Client: How does a binder grip a sheet where aromatic and aliphatic side chains lie among charged ones? The target is nicotinic acid mononucleotide adenyltransferase from Bacteroidota, possibly just one domain.

Target sequence: MKTMINLVVVGFLMAFGAQAQSTSVYEKVGDQIKVTRYFENSDQVKEVGFFKDGKSHGQWTEYSASGEIRVEATYVEGKKEGAWFVWSDDRKTLHEVNYQANSIANHREWSLAQENLRVEK

Starting nanobody: QVQLQESGGGLVQAGGSLRLSCAASGRTSSDFVMGWFRQAPGKEREFVAAVDWDGGSTYNADSVKGRFTISRDNAKNTVSLQMNSLKPEDTAVYYCAADLAPLIGLDDYAYWGQGTQVTVSS

The predicted pose of the binder on its target:
């Protein structure tokens, strides 16, 4: 696990002008590592999440380039777990996906067209 | 649920080209991220390329950048990998993968194909 480099990474990015390129920022938060990733050549956050013991863990959120939430997610010990909410690119469909250790146990789609709200079984 | 079937593998001489294709069937969605991984004998499965949910963003592993091009056809639920300037170290079983929200570059995808062999002779 490369957990001890988050403070150096922040200083390193400032020194090498990495802010003109897509970057990942790592911060130690208790026994976990928080990662923040940005869109290329932008200060808009693309995703925020956590690692524990070198594996994805806890809440993960991904944003569109316009700053809207695209994915709300949970990992447990590096595996996708529980209910995930994923927006389509045009934001007309919301996917609700129930993961069990990376496997899809259930997948529902919600159509958000103004005149047609429906549940996919 | 979703089945993925790769095709296009085979034997090719170094410097040659191959085009892999992956057809998705079952309950598919154009919102899937689709990608390619490969596994050489005795090695861990590694990321090759992916096309993101926005349909236009592509990602390539450094080892194949400039040589491999991923593309997708949402109307046919297919993703293709054009492999040019092939090297013996590209020899591997190539797997198609799909998921709604994978971490790009990690093997946490929900759906996987059975794989297709690519062998590059020197």
């Amino acid at each position: 696990m490369k957990t001890m480099i988050n403070l150096v990474v922040v200083g390193f990015l400032m020194a090498f002008g990495a802010q003109a390129q897509s970057t990942s920022v790592y911060e130690k938060v208790g026994d976990q590592i928080k990662v923040t990733r940005y869109f290329e050549n932008s200060d808009q956050v693309k995703e925020v999440g956590f690692f524990k013991d070198g594996k994805s863990h806890g809440q993960w959120t991904e944003y569109s380039a316009s700053g809207e939430i695209r994915v709300e997610a949970t990992y447990v010990e590096g595996k996708k777990e529980g209910a995930w909410f994923v927006w389509s690119d045009d934001r007309k469909t919301l996917h609700e996906v129930n993961y069990q250790a990376n496997s899809i146990a259930n997948h529902r789609e919600w159509s958000l067209a103004q005149e047609n709200l429906r549940v996919e079984k | 649920q979703v089945q993925l079937q790769e095709s296009g593998g085979g034997l090719v001489q170094a410097g040659g080209s191959l085009r892999l294709s992956c057809a998705a069937s079952g309950r598919t969605s154009s919102d899937f991220v689709m990608g390619w991984f490969r596994q050489a004998p005795g090695k861990e499965r590694e990321f090759v390329a992916a096309v993101d949910w926005d349909g236009g963003s592509t990602y390539n592993a450094d080892s194949v950048k400039g040589r491999f091009t991923i593309s997708r056809d949402n109307a046919k639920n297919t993703v293709s990998l054009q492999m040019n300037s092939l090297k013996p170290e590209d020899t591997a079983v190539y797997y198609c993968a799909a998921d709604l929200a994978p971490l790009i570059g990690l093997d946490d995808y929900a759906y996987w194909g059975q794989g297709t062999q690519v062998t590059v002779s020197s």

Consultant: It has to cover the greasy patches while giving nearby charges polar partners. Structures and the effects of sequence changes are inferred by computation here, not measured. Numbering is sequential along each chain, with no antibody scheme.

Client: In the nanobody's CDR3, what does Asp108Glu do?

Consultant: Predicted binding is improved. The longer acid keeps the hydrogen bonds to target Tyr75 and, through backbone, Lys80. It also packs against Tyr75, which may explain the gain. This becomes the running best.

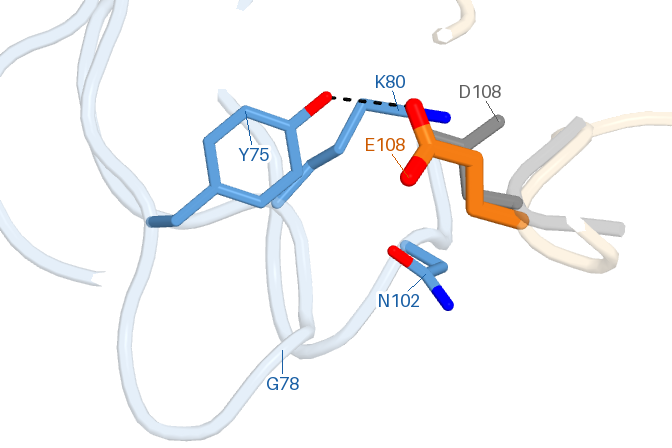
Asp108Glu near target Tyr75 and Lys80, with the old side chain gray, the new one orange and target residues blue. The close-ups each come from a single predicted structure, whose polar contacts are dashed; only those that persist from model to model count as bonds in the text.

Client: What about Ile104Ser/Ala110Gln, both in CDR3?

Consultant: The pair is predicted to bind more tightly and is carried forward. Binder Ile104 has no stable contact, whereas serine hydrogen-bonds to target Ser56 and Tyr75 and lies against Trp60. Gln110, like alanine, rests on the target's own Ile104. The pose shifts, bringing binder Thr28 to target His95 and Glu109 and parting binder Asp99 from target Tyr99. Neither mutation can take sole credit.

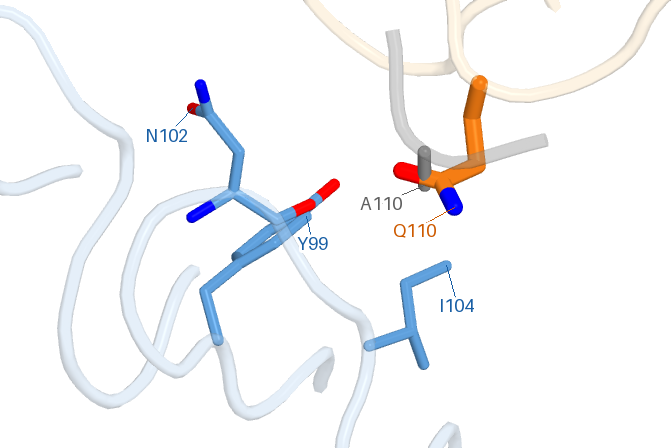
Ala110Gln beside target Tyr99, Asn102 and Ile104.

Client: And Leu103Phe/Glu108Asp in the same loop?

Consultant: Predicted binding is improved, giving a new running best. Leu103 touches target Trp60, Glu62, Val71 and Trp84; phenylalanine adds Glu47, Thr61, Ala73 and Tyr75, plausibly filling this aromatic patch better. Glu108 has by now drifted to graze target Asn102, and aspartate regains Tyr75 and Lys80 as the pose moves again. Either change could be responsible.

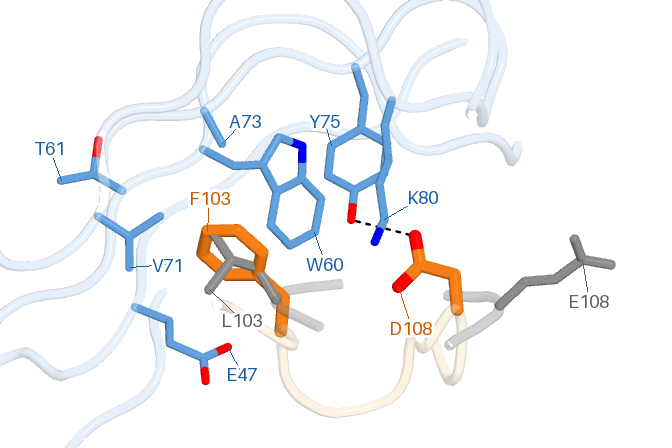
Leu103Phe/Glu108Asp with target Glu47, Trp60, Val71, Tyr75 and Lys80.

Client: How does Tyr59Trp/Leu106Phe fare?

Consultant: It is predicted to bind far more weakly. In CDR2, Tyr59 only brushes target Lys46, while CDR3's Leu106 nestles against target Phe51, Ser56, Trp60 and Tyr75. Neither larger ring finds a lasting contact, and the shifted pose costs binder Asp108 its hydrogen bonds. The running best stands.

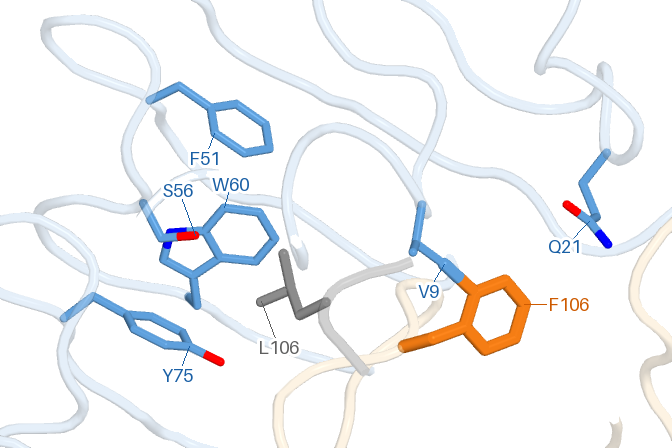
Leu106Phe near target Phe51, Ser56, Trp60 and Tyr75.

Client: Tyr59Val/Asp99Asn?

Consultant: Predicted binding is greatly reduced, with no reliable pose. Asparagine lacks the charge that CDR3's Asp99 uses in its salt bridge to target Lys80. That is a plausible cost, but losing the binder's Tyr59 ring could matter too.

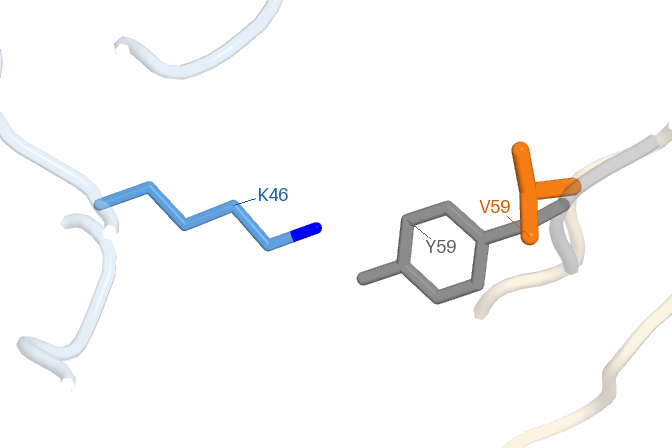
Tyr59Val, overlaid on the earlier pose, near target Lys46.

Client: What happens with Leu100Asp/Asp108Ser in CDR3?

Consultant: Predicted binding falls sharply, and the nanobody cannot be placed confidently. Leu100 packs against target His95, where an acid may be costly to shelter from water. Serine may be too short to replace Asp108 at target Tyr75 and Lys80.

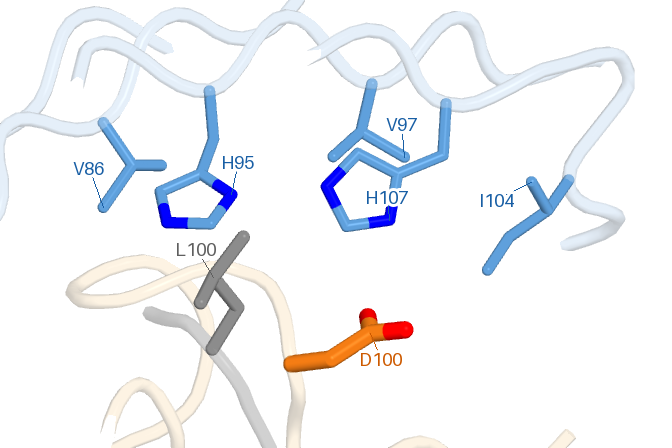
Leu100Asp, superimposed on the earlier pose, among target Val86, His95 and Val97.

Client: And Asp31Ile/Leu106Asp?

Consultant: This mutant is predicted to bind much more weakly, without a trustworthy pose. In CDR1, Asp31 touches target Ser88 and hydrogen-bonds to His95, a bond an isoleucine side chain cannot make. Asp106 would bring charge to the aromatic patch that leucine covers. Either could hurt.

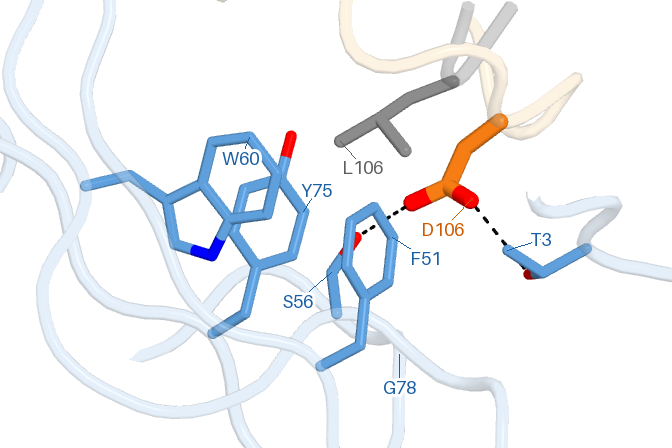
Leu106Asp with target Phe51, Trp60 and Tyr75.

Client: What does Tyr59Trp do alone?

Consultant: Predicted binding is greatly reduced. Both rings merely skim target Lys46, so local contacts do not explain it. The pose shifts: binder Trp53 gains a hydrogen bond to target Asp89, but binder Ala101 leaves target Val86 and binder Ser104 leaves target Arg37. The earlier Tyr59Trp/Leu106Phe loss therefore cannot be pinned on phenylalanine.

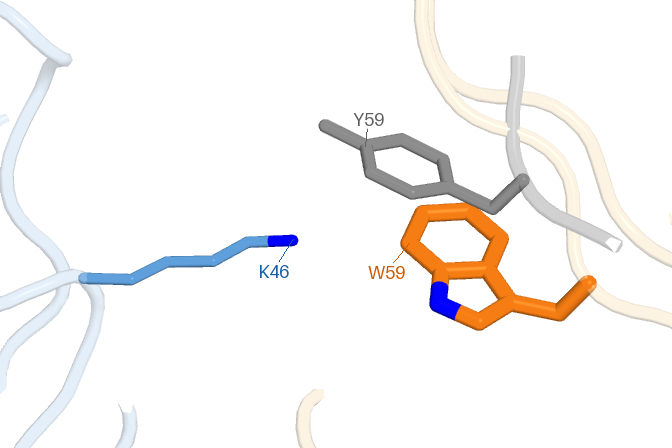
Tyr59Trp beside target Lys46.

Client: Asp31Ile/Asp52Ser?

Consultant: It is predicted to bind far more weakly, and its placement is uncertain. Again the binder gives up the aspartate that bonds to target His95. CDR2's Asp52 has no regular target partner, but it could support the loop's shape, so the cause stays open.

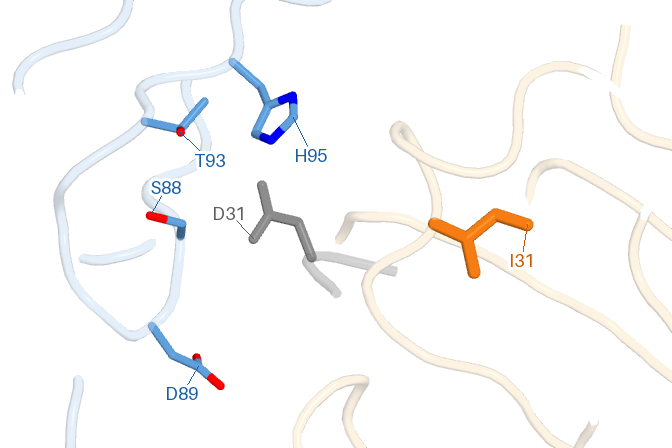
Asp31Ile, laid over the earlier pose, near target Ser88 and His95.

Client: How about Ser104Gly/Leu106Thr in CDR3?

Consultant: Predicted binding is reduced. In the running best, Ser104 hydrogen-bonds to target Arg37 and Glu47, and Leu106 covers aromatic rings. Neither replacement holds a contact. Glycine may loosen the loop, and threonine is shorter and more polar than leucine. A new hydrogen bond from binder Tyr59 to target Lys46 does not compensate.

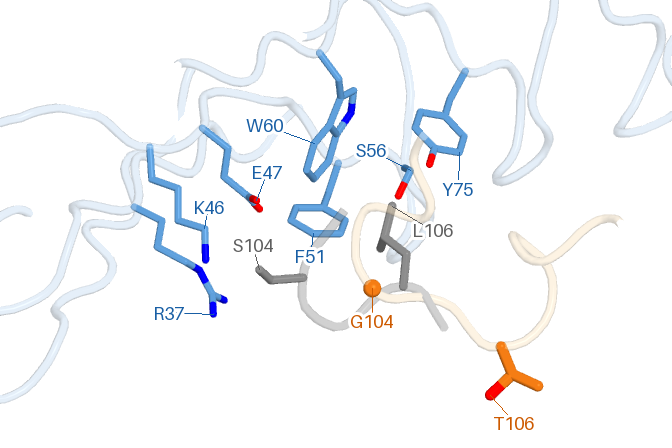
Ser104Gly/Leu106Thr with target Arg37, Glu47, Phe51, Trp60 and Tyr75.

Client: And Leu100Arg/Pro102Gln, also in CDR3?

Consultant: Predicted binding drops steeply, leaving no dependable pose. Arginine puts a long, charged chain where leucine meets target His95. Pro102 hardly reaches target Glu62, but its rigidity may help position the binder residues on either side.

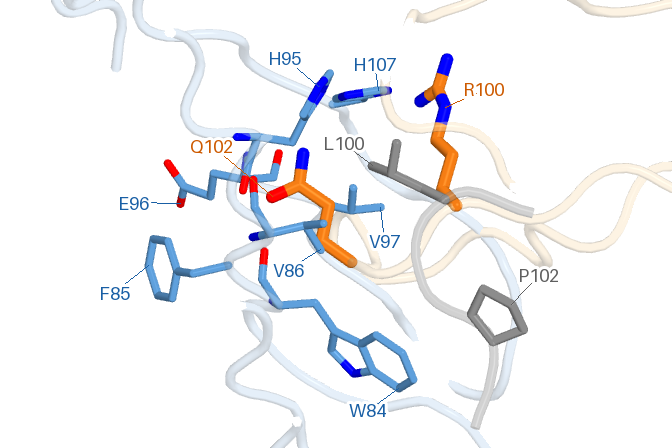
Leu100Arg/Pro102Gln, placed on the earlier pose, near target Trp84, Val86 and His95.

Client: What of Asp31Asn/Gln110Ser?

Consultant: The pair is predicted to bind much more weakly, with no convincing arrangement. Asparagine keeps the shape of Asp31 but lacks its charge beside target His95, while serine offers less surface than Gln110 to target Ile104. Their effects cannot be separated.

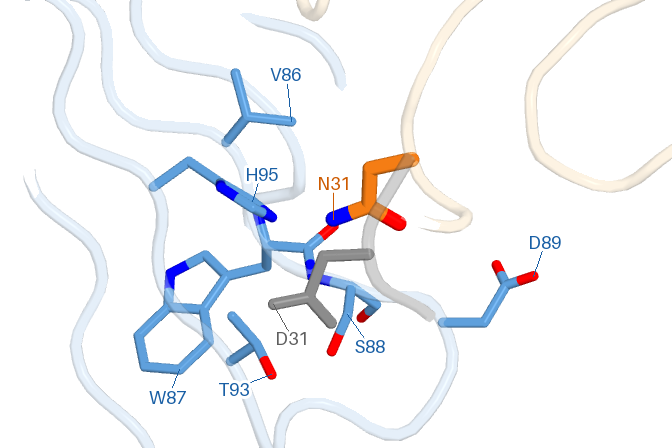
Asp31Asn near target Ser88, Asp89 and His95.

Client: Gly105Gln/Gln110Phe?

Consultant: Predicted binding is greatly reduced, and the pose is unresolved. CDR3's Gly105 has no persistent contact, but may allow a turn that glutamine resists. Phenylalanine might seem to suit target Ile104, yet it could be too bulky there.

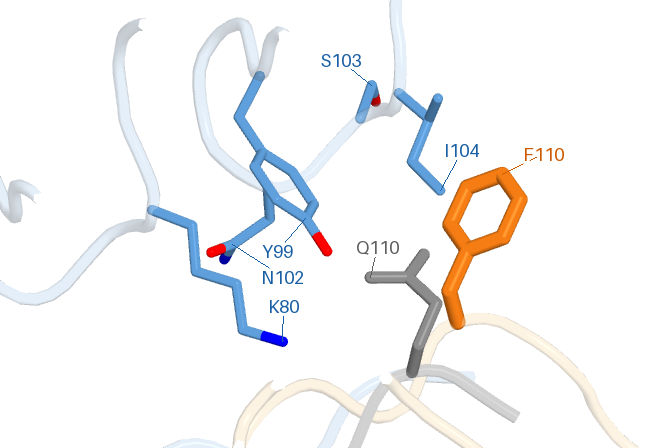
Gln110Phe beside target Tyr99, Asn102 and Ile104.

Client: What does Ala101Arg do in CDR3?

Consultant: It is predicted to bind far more weakly. Alanine fits against target Val71, Trp84 and Val86. Arginine forms a salt bridge with target Glu62, but approaches the like-charged Arg70 and loses Trp84. Binder Ser104 also loses target Arg37, and binder Leu106 loses target Phe51. Repulsion and crowding probably outweigh the new ion pair.

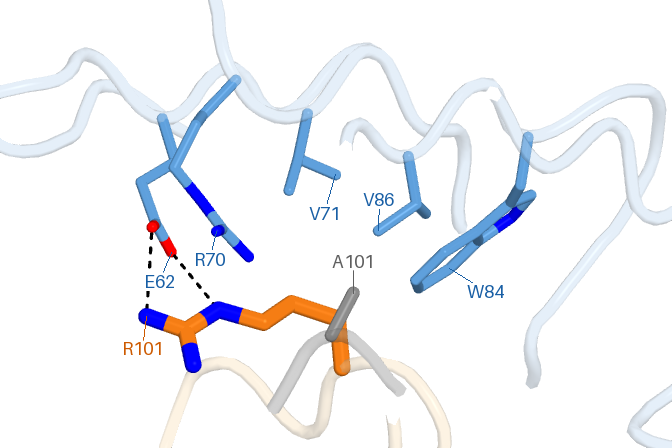
Ala101Arg among target Glu62, Arg70, Val71, Trp84 and Val86.

Client: And Arg27Asn in CDR1?

Consultant: Predicted binding is essentially unchanged, so the running best keeps arginine. Its salt bridge to target Glu109 disappears and asparagine finds no steady partner, while binder Tyr59 gains a hydrogen bond to target Lys46. The bridge may contribute little, or the changes may offset each other.

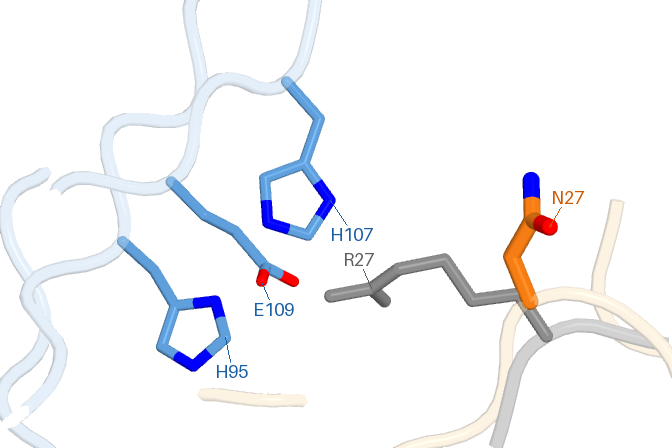
Arg27Asn near target His95, His107 and Glu109.

Client: Which design comes out best overall?

Consultant: The one carrying Leu103Phe/Ile104Ser/Ala110Gln, with position 108 back at aspartate. It is predicted to bind far more tightly than the start, though confidence in its interface is moderate.

Final nanobody: QVQLQESGGGLVQAGGSLRLSCAASGRTSSDFVMGWFRQAPGKEREFVAAVDWDGGSTYNADSVKGRFTISRDNAKNTVSLQMNSLKPEDTAVYYCAADLAPFSGLDDYQYWGQGTQVTVSS

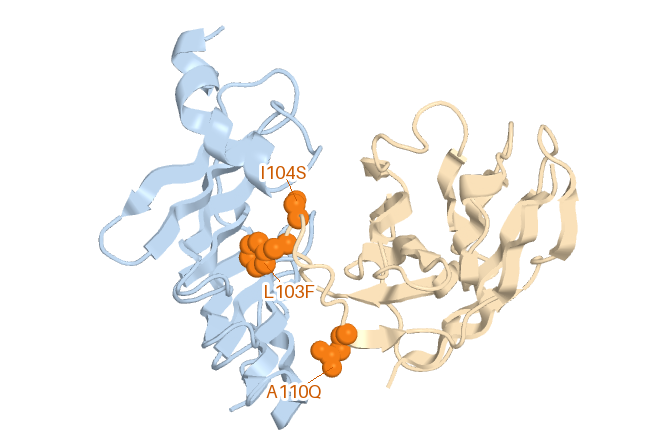
The whole final complex, with the target pale blue, the binder pale orange and side chains that differ from the start as orange spheres.

Client: So what does this target want from a binder?

Consultant: The predictions favor a CDR3 that covers the aromatic patch around target Trp60, Tyr75 and Trp84, using a small Ala101, an aromatic Phe103 and an aliphatic Leu106. Polar partners surround it: binder Ser104 for target Arg37 and Glu47, binder Asp99 for target Lys80, and an acid at binder 108 for target Tyr75 and Lys80. Binder Asp31 and Leu100 meet target His95, and binder Gln110 rests on target Ile104.

They disfavor arginine at binder 101 and tryptophan at binder 59, while binder Arg27 looks replaceable. Evidence from paired mutations is less certain, but argues against charge at binder 100 or 106, removing the acids at 31, 99 or 108, and replacing Pro102 or Gly105.